The starting design is an antibody Fv, a pair of heavy and light variable domains, set against a glutaredoxin domain-containing protein. It has no convincing modelled position on that target. All structures and outcomes here are computer predictions, untested by experiment.

Target: MKVEMYTLSTCPWCNKTKEFFKEKNIDFNYIDYDLADDEEKKRIIADMRQSAGQTSFPFVKIDDEVVVGYDIDKYEELIAKAS

Starting design: VH: QVQLQQSGADLVRPGASVKLSCTASGFTIKNQDMHWVKQRPEQGLEWIGRILPFYNEQKYAPKFQDKATLTADTSSNTAYLQLSSLTSEDTAVYYCGRLNYNPSWGQGTTLTVSS VL: DIVMTQSQKLMSTSVGDRVSITCKASQIVRVGIAWYQQKPGQSPKPLIYLASLLDTGVPDRFTGSGSGTDFTLTINNVQSDDLADYFCLQAHVDSATFGAGTKLELK

Co-folded model of the target and the binder:
């Protein structure tokens, strides 16, 4: 199972999302949008718009599925589907 | 299509309480910060507070700490602003909205407090 | 608390002009700010978020720029429909605060 995120470094919900996956012992990668350079910011926004039509954080990809926002119920649903 | 539908205009007496509603469609409020904002005719926008419906967690601007109560009903996808001990200073338009990340606003509710 | 200051309360312009409205934060706003347009009797309309991203349906003659504490909304080729109040807002750190607004009117 592959978990990737776009986050904001100061966003409490982004931190709670990282904590959720850590507590489940699920590895994940993330990029803090607010710490990225301008070129990477444009790429991240383009990806978010293309994959979900939204630019909200946290932005979570679990395999081929996108969850926009902190949504534990949806994270657990997709984790169960992948196992 | 994202929409925030607010309750209709209300006329109330001083000393009363009122509960304003804000119903969302096109997204689920459970997963969003829901904000309330006050605007008097000759003043700018004042932030009242926000609620995180998933946690039932509120934060209020100091001015509104003893005036406003924010609640939410995730089953009806509706956020509420209750205002207590109404005075003429509470006469305003009240907006609900998402302000973080993916902004949208309701149409506003006009509250008139008059004896 | 982060104070958002719009130093110009009123700006006079002409159709076709380029106008820049400024907003200063009392502390660094790392993720950027939003800009809103408001006309009398209407709710605030989002224009720009995350300092520079246009909201859906906003004409590209609106641009947002800046970072840290200093932010600018630029309107190129001003149209009569752009005459409104403009507010900056931060809402990415704990609470939300608004600038007092800048009114754009015809000369």
């Amino acid at each position: 199972m592959k978990v990737e995120m776009y986050t904001l470094s100061t966003c409490p919900w982004c931190n709670k999302t990282k904590e959720f996956f850590k507590e489940k012992n699920i590895d994940f990668n993330y990029i803090d949008y607010d710490l990225a350079d301008d070129e990477e910011k444009k790429r991240i926004i383009a990806d978010m718009r293309q994959s979900a039509g939204q630019t909200s954080f946290p932005f979570v990809k679990i395999d081929d599925e996108v969850v926009v926002g902190y949504d534990i119920d949806k994270y657990e649903e997709l984790i169960a589907k992948a196992s | 299509q994202v929409q925030l539908q607010q309750s209709g205009a209300d006329l109330v007496r001083p000393g009363a309480s009122v509960k304003l509603s804000c119903t969302a469609s096109g997204f689920t409020i459970k997963n969003q910060d829901m904000h309330w904002v006050k605007q008097r005719p000759e003043q700018g926008l004042e932030w009242i507070g926000r609620i995180l419906p998933f946690y039932n967690e509120q934060k209020y601007a100091p001015k509104f700490q003893d005036k406003a109560t924010l609640t939410a009903d995730t089953s009806s996808n509706t956020a509420y602003l209750q205002l207590s001990s109404l005075t003429s200073e509470d006469t305003a338009v009240y907006y609900c909205g998402r302000l973080n990340y993916n902004p949208s606003w309701g149409q506003g509710t006009t509250l008139t407090v008059s004896s | 608390d982060i104070v958002m200051t719009q130093s110009q309360k009123l700006m006079s312009t002409s159709v076709g002009d380029r106008v820049s409205i400024t907003c200063k934060a009392s502390q660094i706003v790392r993720v950027g700010i939003a800009w809103y347009q408001q006309k009398p009797g209407q709710s605030p309309k989002p224009l720009i978020y995350l300092a520079s991203l246009l909201d859906t349906g906003v004409p590209d003659r609106f641009t947002g720029s800046g970072s840290g504490t200093d932010f600018t909304l630029t309107i190129n080729n001003v149209q009569s429909d752009d005459l409104a109040d403009y507010f900056c807002l931060q809402a990415h750190v704990d609470s939300a605060t608004f600038g007092a607004g800048t009114k754009l009117e015809l000369k």

Numbering runs sequentially along each chain, without an antibody numbering scheme, and binder residues are labelled heavy or light. Each trial makes replacements in the template, the best design so far.

## Trial 1: heavy 31 and 55, light 30

With phenylalanine in place of heavy Asn31 (CDR-H1), methionine in place of heavy Tyr55 (CDR-H2) and asparagine in place of light Arg30 (CDR-L1), the binder is predicted to underperform the template. Neither design docks reliably, so contacts cannot explain this or single out a replacement.

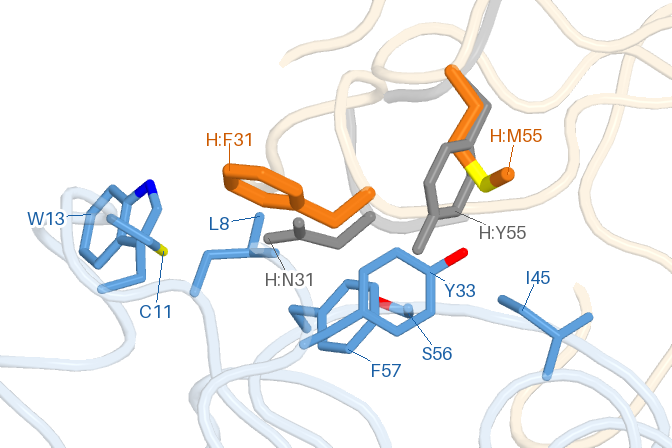
Phenylalanine at heavy 31 and methionine at heavy 55 near target Trp13, Tyr33 and Phe57, with the old binder overlaid on the new pose; old side chains are gray, new ones orange and target residues blue. Here and below, any dashes link polar atoms that lie close in one sampled model; the text follows the consensus of the predictions, so the two can differ.

## Trial 2: light 31

The short version for arginine in place of light Val31 (CDR-L1): likely worse binding. A compact hydrophobic side chain becomes long and charged, but with neither design settled on the target, the cause is unclear.

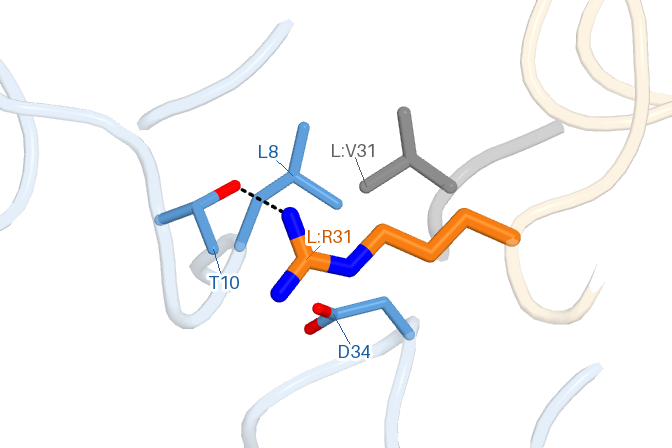
Arginine in place of light Val31, with target Leu8, Thr10 and Asp34.

## Trial 3: heavy 101

Glutamate in place of heavy Tyr101 (CDR-H3) is predicted to be beneficial for binding. The binder now takes a definite position, with heavy Glu101 resting against the target's loop residues Ser56 and Phe57. It forms no salt bridge, so removing the bulky ring may matter as much as adding charge. This design becomes the template.

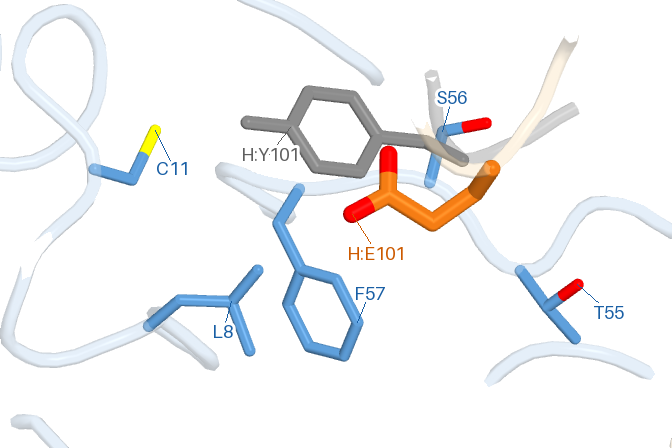
Glutamate in place of heavy Tyr101, with target Thr55, Ser56 and Phe57.

## Trial 4: heavy 55 and 57, light 53

Phenylalanine in place of heavy Tyr55, threonine in place of heavy Glu57 (both CDR-H2) and arginine in place of light Leu53 (CDR-L2) together weaken predicted binding sharply. In the template, heavy Tyr55 lies against target Trp13 and Lys16 and hydrogen-bonds to target Tyr70. Heavy Glu57 forms a salt bridge with the same lysine, and light Leu53 meets target Ile45.

The variant has no dependable pose. Losing the salt bridge or putting a charge against isoleucine could be responsible, but the trial isolates neither.

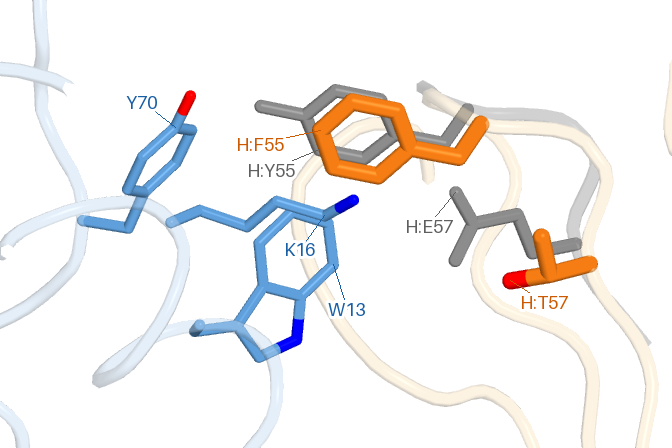
Phenylalanine at heavy 55 and threonine at heavy 57, overlaid on the earlier pose, with target Trp13, Lys16 and Tyr70.

## Trial 5: light 31

With methionine in place of light Val31, the binder is expected to underperform the template. Valine fits against target Leu8 and Asp34, whereas the methionine variant fails to settle. Both are hydrophobic, which suggests a problem of length or shape.

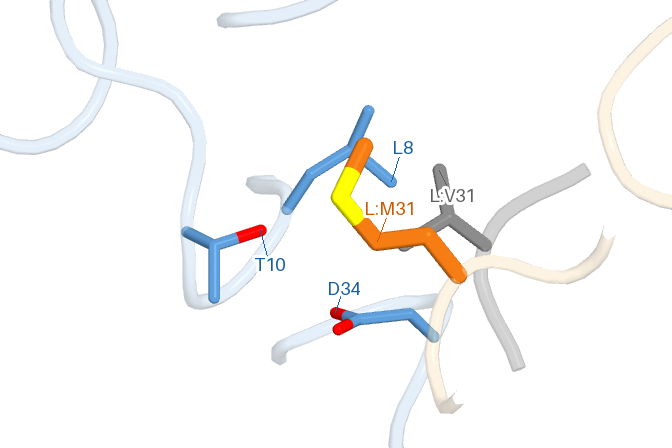
Methionine in place of light Val31, with target Leu8, Thr10 and Asp34.

## Trial 6: heavy 32

For lysine in place of heavy Gln32 (CDR-H1), the prediction is little or no change. Both side chains only graze target Trp13, so the new charge probably has little to act on. Elsewhere, light Asp94 gains contact with target Pro12, while heavy Phe54 loses target Trp13. The template keeps glutamine.

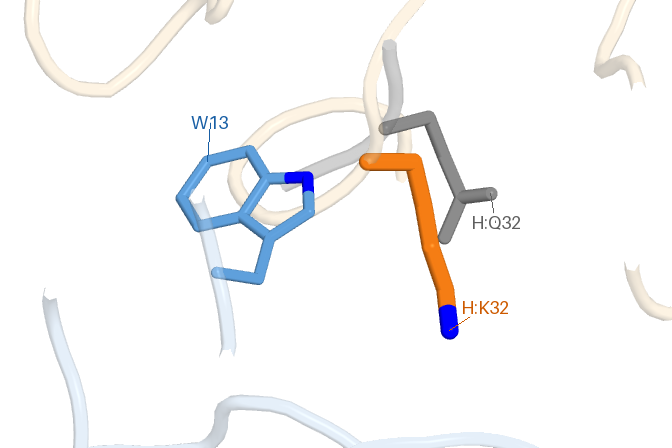
Lysine in place of heavy Gln32, with target Trp13.

## Trial 7: heavy 55

Lysine in place of heavy Tyr55 is predicted to be detrimental to binding. The ring that lay against target Trp13 and Lys16 is gone, and the pose becomes uncertain. A flexible, positive side chain is probably a poor substitute there, especially beside another lysine.

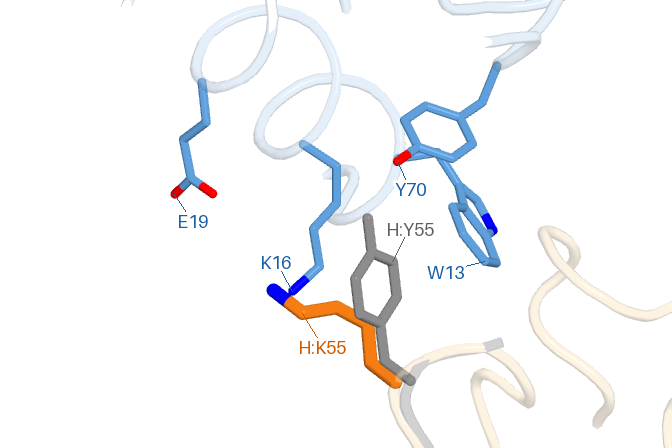
Lysine in place of heavy Tyr55, overlaid on the earlier pose, with target Trp13, Lys16 and Tyr70.

## Trial 8: light 31

Leucine in place of light Val31 weakens modelled binding. The design loses the defined pose in which valine meets target Leu8 and Asp34. Arginine, methionine and leucine all reach farther than valine, so the position seems to suit a short side chain.

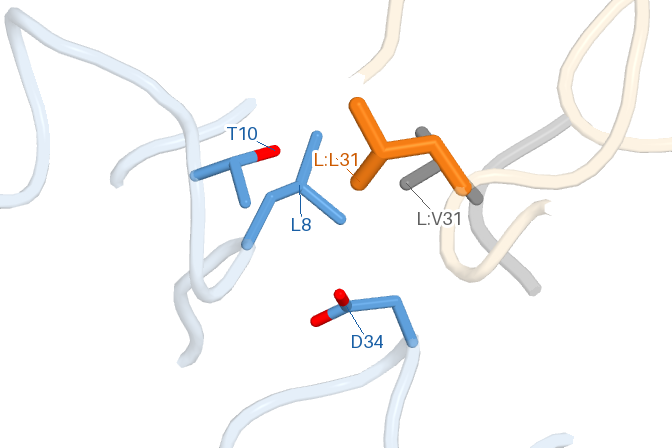
Leucine in place of light Val31, with target Leu8, Thr10 and Asp34.

## Trial 9: heavy 55

With phenylalanine in place of heavy Tyr55, the binder is predicted to outperform the template. The ring stays against target Trp13 and Lys16 and trades its hydrogen bond to target Tyr70 for packing against that residue. Heavy Phe54 also reaches target Tyr70 and Ile72, although heavy Glu101 slips off target Ser56.

Removing the hydroxyl may let the aromatic rings nest more closely. The replacement is carried forward, and its effect alone points to the other two replacements as the likely trouble in trial 4.

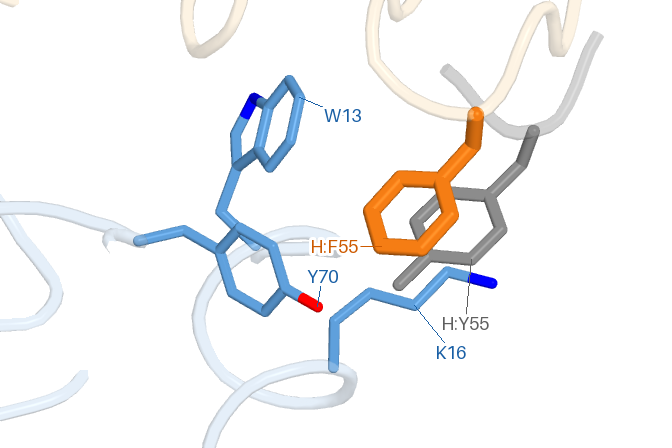
Phenylalanine in place of heavy Tyr55, with target Trp13, Lys16 and Tyr70.

## Trial 10: heavy 55 and 102

The short version for tyrosine in place of heavy Phe55 and serine in place of heavy Asn102 (CDR-H3): likely worse binding. Tyrosine again hydrogen-bonds to target Tyr70 instead of packing against it, and heavy Phe54 loses target Ile72. The shorter serine only brushes target Ser56, to which asparagine made a hydrogen bond. Undoing trial 9 could account for the decline, so serine's share is unknown.

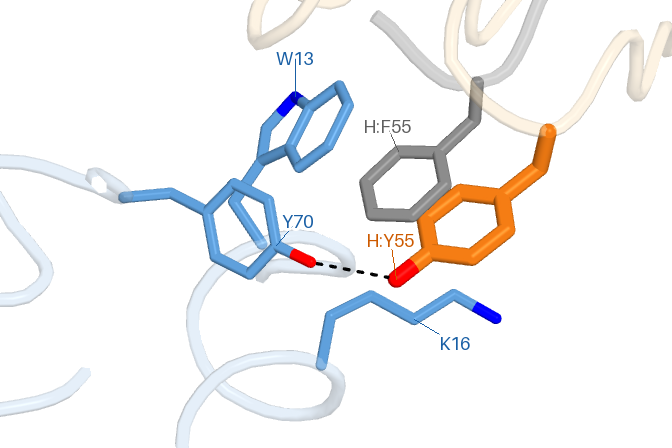
Tyrosine in place of heavy Phe55, with target Trp13, Lys16 and Tyr70.

## Trial 11: heavy 29, light 93

Leucine in place of heavy Ile29 (CDR-H1), with glutamine in place of light Val93 (CDR-L3), is predicted to be beneficial. Neither side chain at heavy 29 holds a lasting contact with the target. The longer glutamine lies against target Thr10, which valine hardly reaches. That is a plausible source of the gain, though leucine could act through loop shape. Both enter the template.

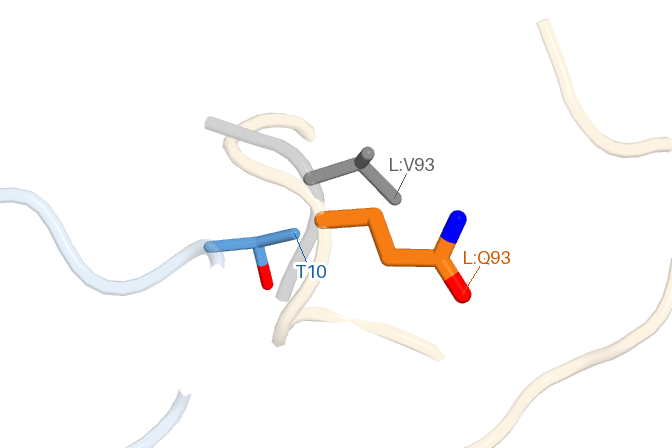
Glutamine in place of light Val93, with target Thr10.

## Trial 12: light 94

Asparagine in place of light Asp94 (CDR-L3) leaves predicted binding about as it is. Aspartate skims target Thr10 and Pro12, while the neutral amide sits more fully on the proline. Light Tyr49, in the framework, loses its packing with target Thr55, perhaps offsetting this. The template is unchanged.

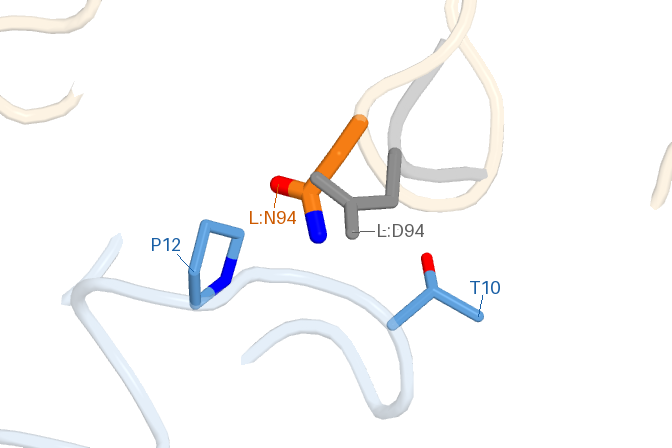
Asparagine in place of light Asp94, with target Thr10 and Pro12.

## Trial 13: heavy 31

With aspartate in place of heavy Asn31, the binder is predicted to fall far below the template. Both lie against target Tyr70, but only asparagine hydrogen-bonds to its backbone. Aspartate lacks the amide's hydrogen-bond donor and brings negative charge close to target Asp71. A lost bond plus repulsion would explain why so similar a shape costs so much.

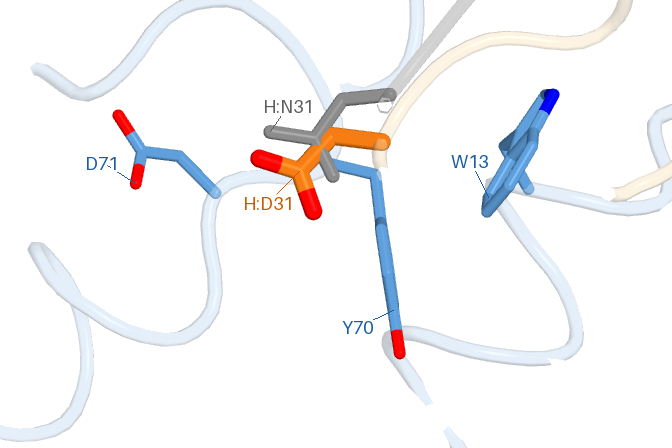
Aspartate in place of heavy Asn31, with target Trp13, Tyr70 and Asp71.

## Trial 14: heavy 54, 55 and 100

For tyrosines in place of heavy Phe54 and Phe55 (CDR-H2), with aspartate in place of heavy Asn100 (CDR-H3), the prediction is worse binding. Heavy 54 keeps target Trp13 but loses target Tyr70. Heavy 55 keeps its packing and adds a hydrogen bond to that tyrosine, while heavy 100 has no stable target contact in either form. The result fits a preference for plain phenyl rings, though the three effects cannot be separated.

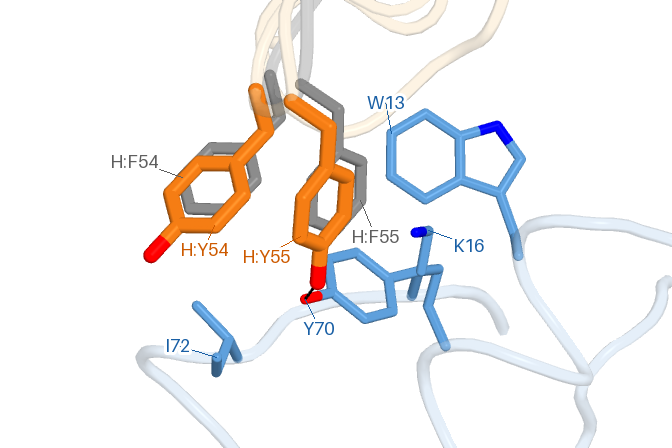
Tyrosines in place of heavy Phe54 and Phe55, with target Trp13, Lys16, Tyr70 and Ile72.

## Trial 15: heavy 30 and 54

Phenylalanine in place of heavy Lys30 (CDR-H1), with valine in place of heavy Phe54, is predicted to be highly detrimental. Heavy 30 only grazes target Trp13 before and after. At heavy 54, valine keeps that tryptophan but no longer spans to target Tyr70. Heavy Asn31 gains contact with the tryptophan, and light Tyr49 loses its packing on target Thr55. The missing ring is the likelier cause, but it is not tested alone.

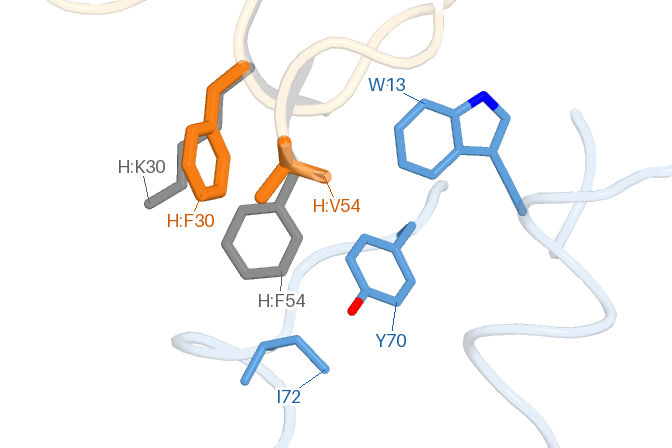
Valine at heavy 54 and phenylalanine at heavy 30, with target Trp13, Tyr70 and Ile72.

## Trial 16: heavy 52

Asparagine in place of heavy Leu52 (CDR-H2) greatly weakens modelled binding. Leucine covers target Pro12 and Trp13, whereas the polar asparagine keeps only the tryptophan. Heavy Phe55 also loses target Trp13 and Tyr70, and heavy Glu57 loses its salt bridge.

New contacts, from heavy Asp33 to target Trp13 and from light Tyr49 to the backbone of target Thr55, do not compensate. Leucine appears to seat the whole loop on this hydrophobic patch.

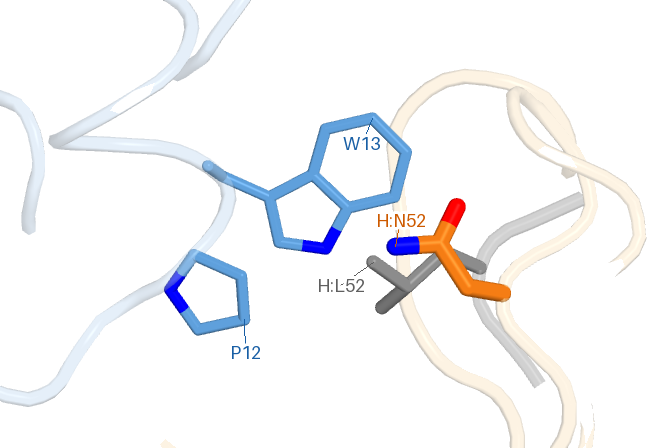
Asparagine in place of heavy Leu52, with target Pro12 and Trp13.

## Trial 17: light 32, 92 and 94

With phenylalanine in place of light Gly32 (CDR-L1), tyrosine in place of light His92 and asparagine in place of light Asp94 (both CDR-L3), the binder is predicted to outperform the template. Phenylalanine reaches target Leu8 and Asp34, where glycine made no lasting contact. Tyrosine lies against target Thr10, giving up histidine's contact with target Leu8 and its backbone hydrogen bond to the threonine. Asparagine again rests on target Pro12.

Light Val31 shifts from target Leu8 to Lys41, and light Leu50 joins in covering that leucine. Light Arg30 loses a backbone hydrogen bond to target Lys41, and light Tyr49 its packing on target Thr55. Since asparagine alone was neutral, the gain probably involves one or both new rings. All three replacements are kept.

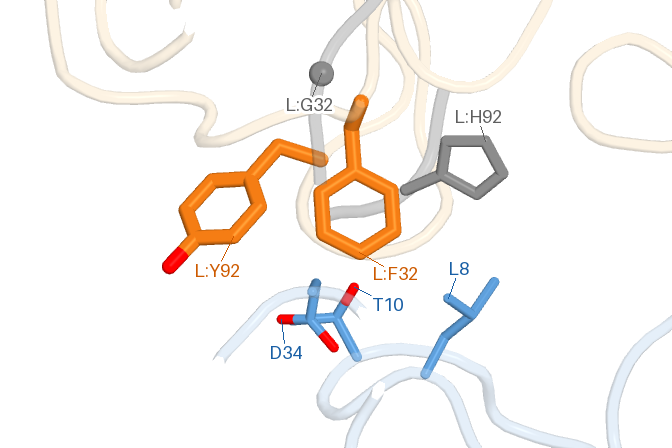
Tyrosine at light 92 and phenylalanine at light 32, with the old binder overlaid on the new pose, near target Leu8, Thr10 and Asp34.

## The resulting design

The best design overall carries heavy Leu29, Phe55 and Glu101 and light Phe32, Tyr92, Gln93 and Asn94. It has a well-defined modelled interface and is predicted to bind far better than the starting design.

Final design: VH: QVQLQQSGADLVRPGASVKLSCTASGFTLKNQDMHWVKQRPEQGLEWIGRILPFFNEQKYAPKFQDKATLTADTSSNTAYLQLSSLTSEDTAVYYCGRLNENPSWGQGTTLTVSS VL: DIVMTQSQKLMSTSVGDRVSITCKASQIVRVFIAWYQQKPGQSPKPLIYLASLLDTGVPDRFTGSGSGTDFTLTINNVQSDDLADYFCLQAYQNSATFGAGTKLELK

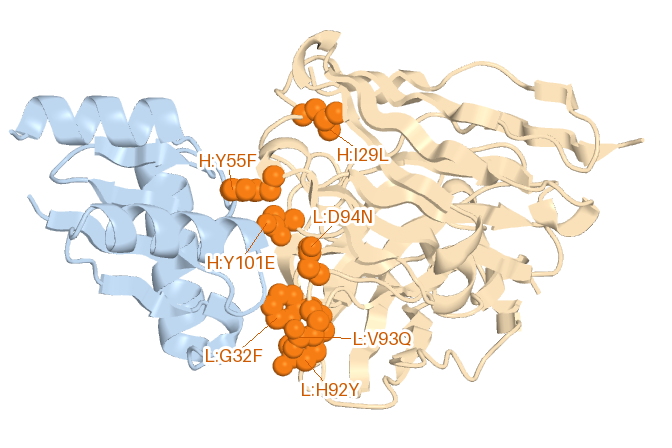
The whole final complex, with the target pale blue, the binder pale orange and side chains that differ from the start as orange spheres.

## What this target wants

The predictions favor hydrophobic cover around the target's helical Pro12 and Trp13 and its loop residue Tyr70, supplied by heavy Leu52, Pro53, Phe54 and Phe55. Polar partners surround this patch: heavy Asn31 bonds to the backbone of target Tyr70, heavy Asp33 to target Trp13 and heavy Asn102 to target Ser56, while heavy Glu57 pairs with target Lys16. Glutamate is favored over tyrosine at heavy 101, although it is not among the final contacts.

On the light chain, the favored design keeps a short valine at 31, covers target Leu8 with Phe32 and Leu50, and sets Leu53 against target Ile45. Light Arg30 pairs with target Asp34, and light Tyr49 hydrogen-bonds to target Thr55. Light Tyr92 and Asn94 rest on target Thr10 and Pro12. Several of these roles rest on modelled contacts or combined replacements only.

The predictions argue against negative charge at heavy 31, a polar amide at heavy 52, lysine or a ring hydroxyl at heavy 55, longer side chains at light 31 and, less certainly, any departure from phenylalanine at heavy 54.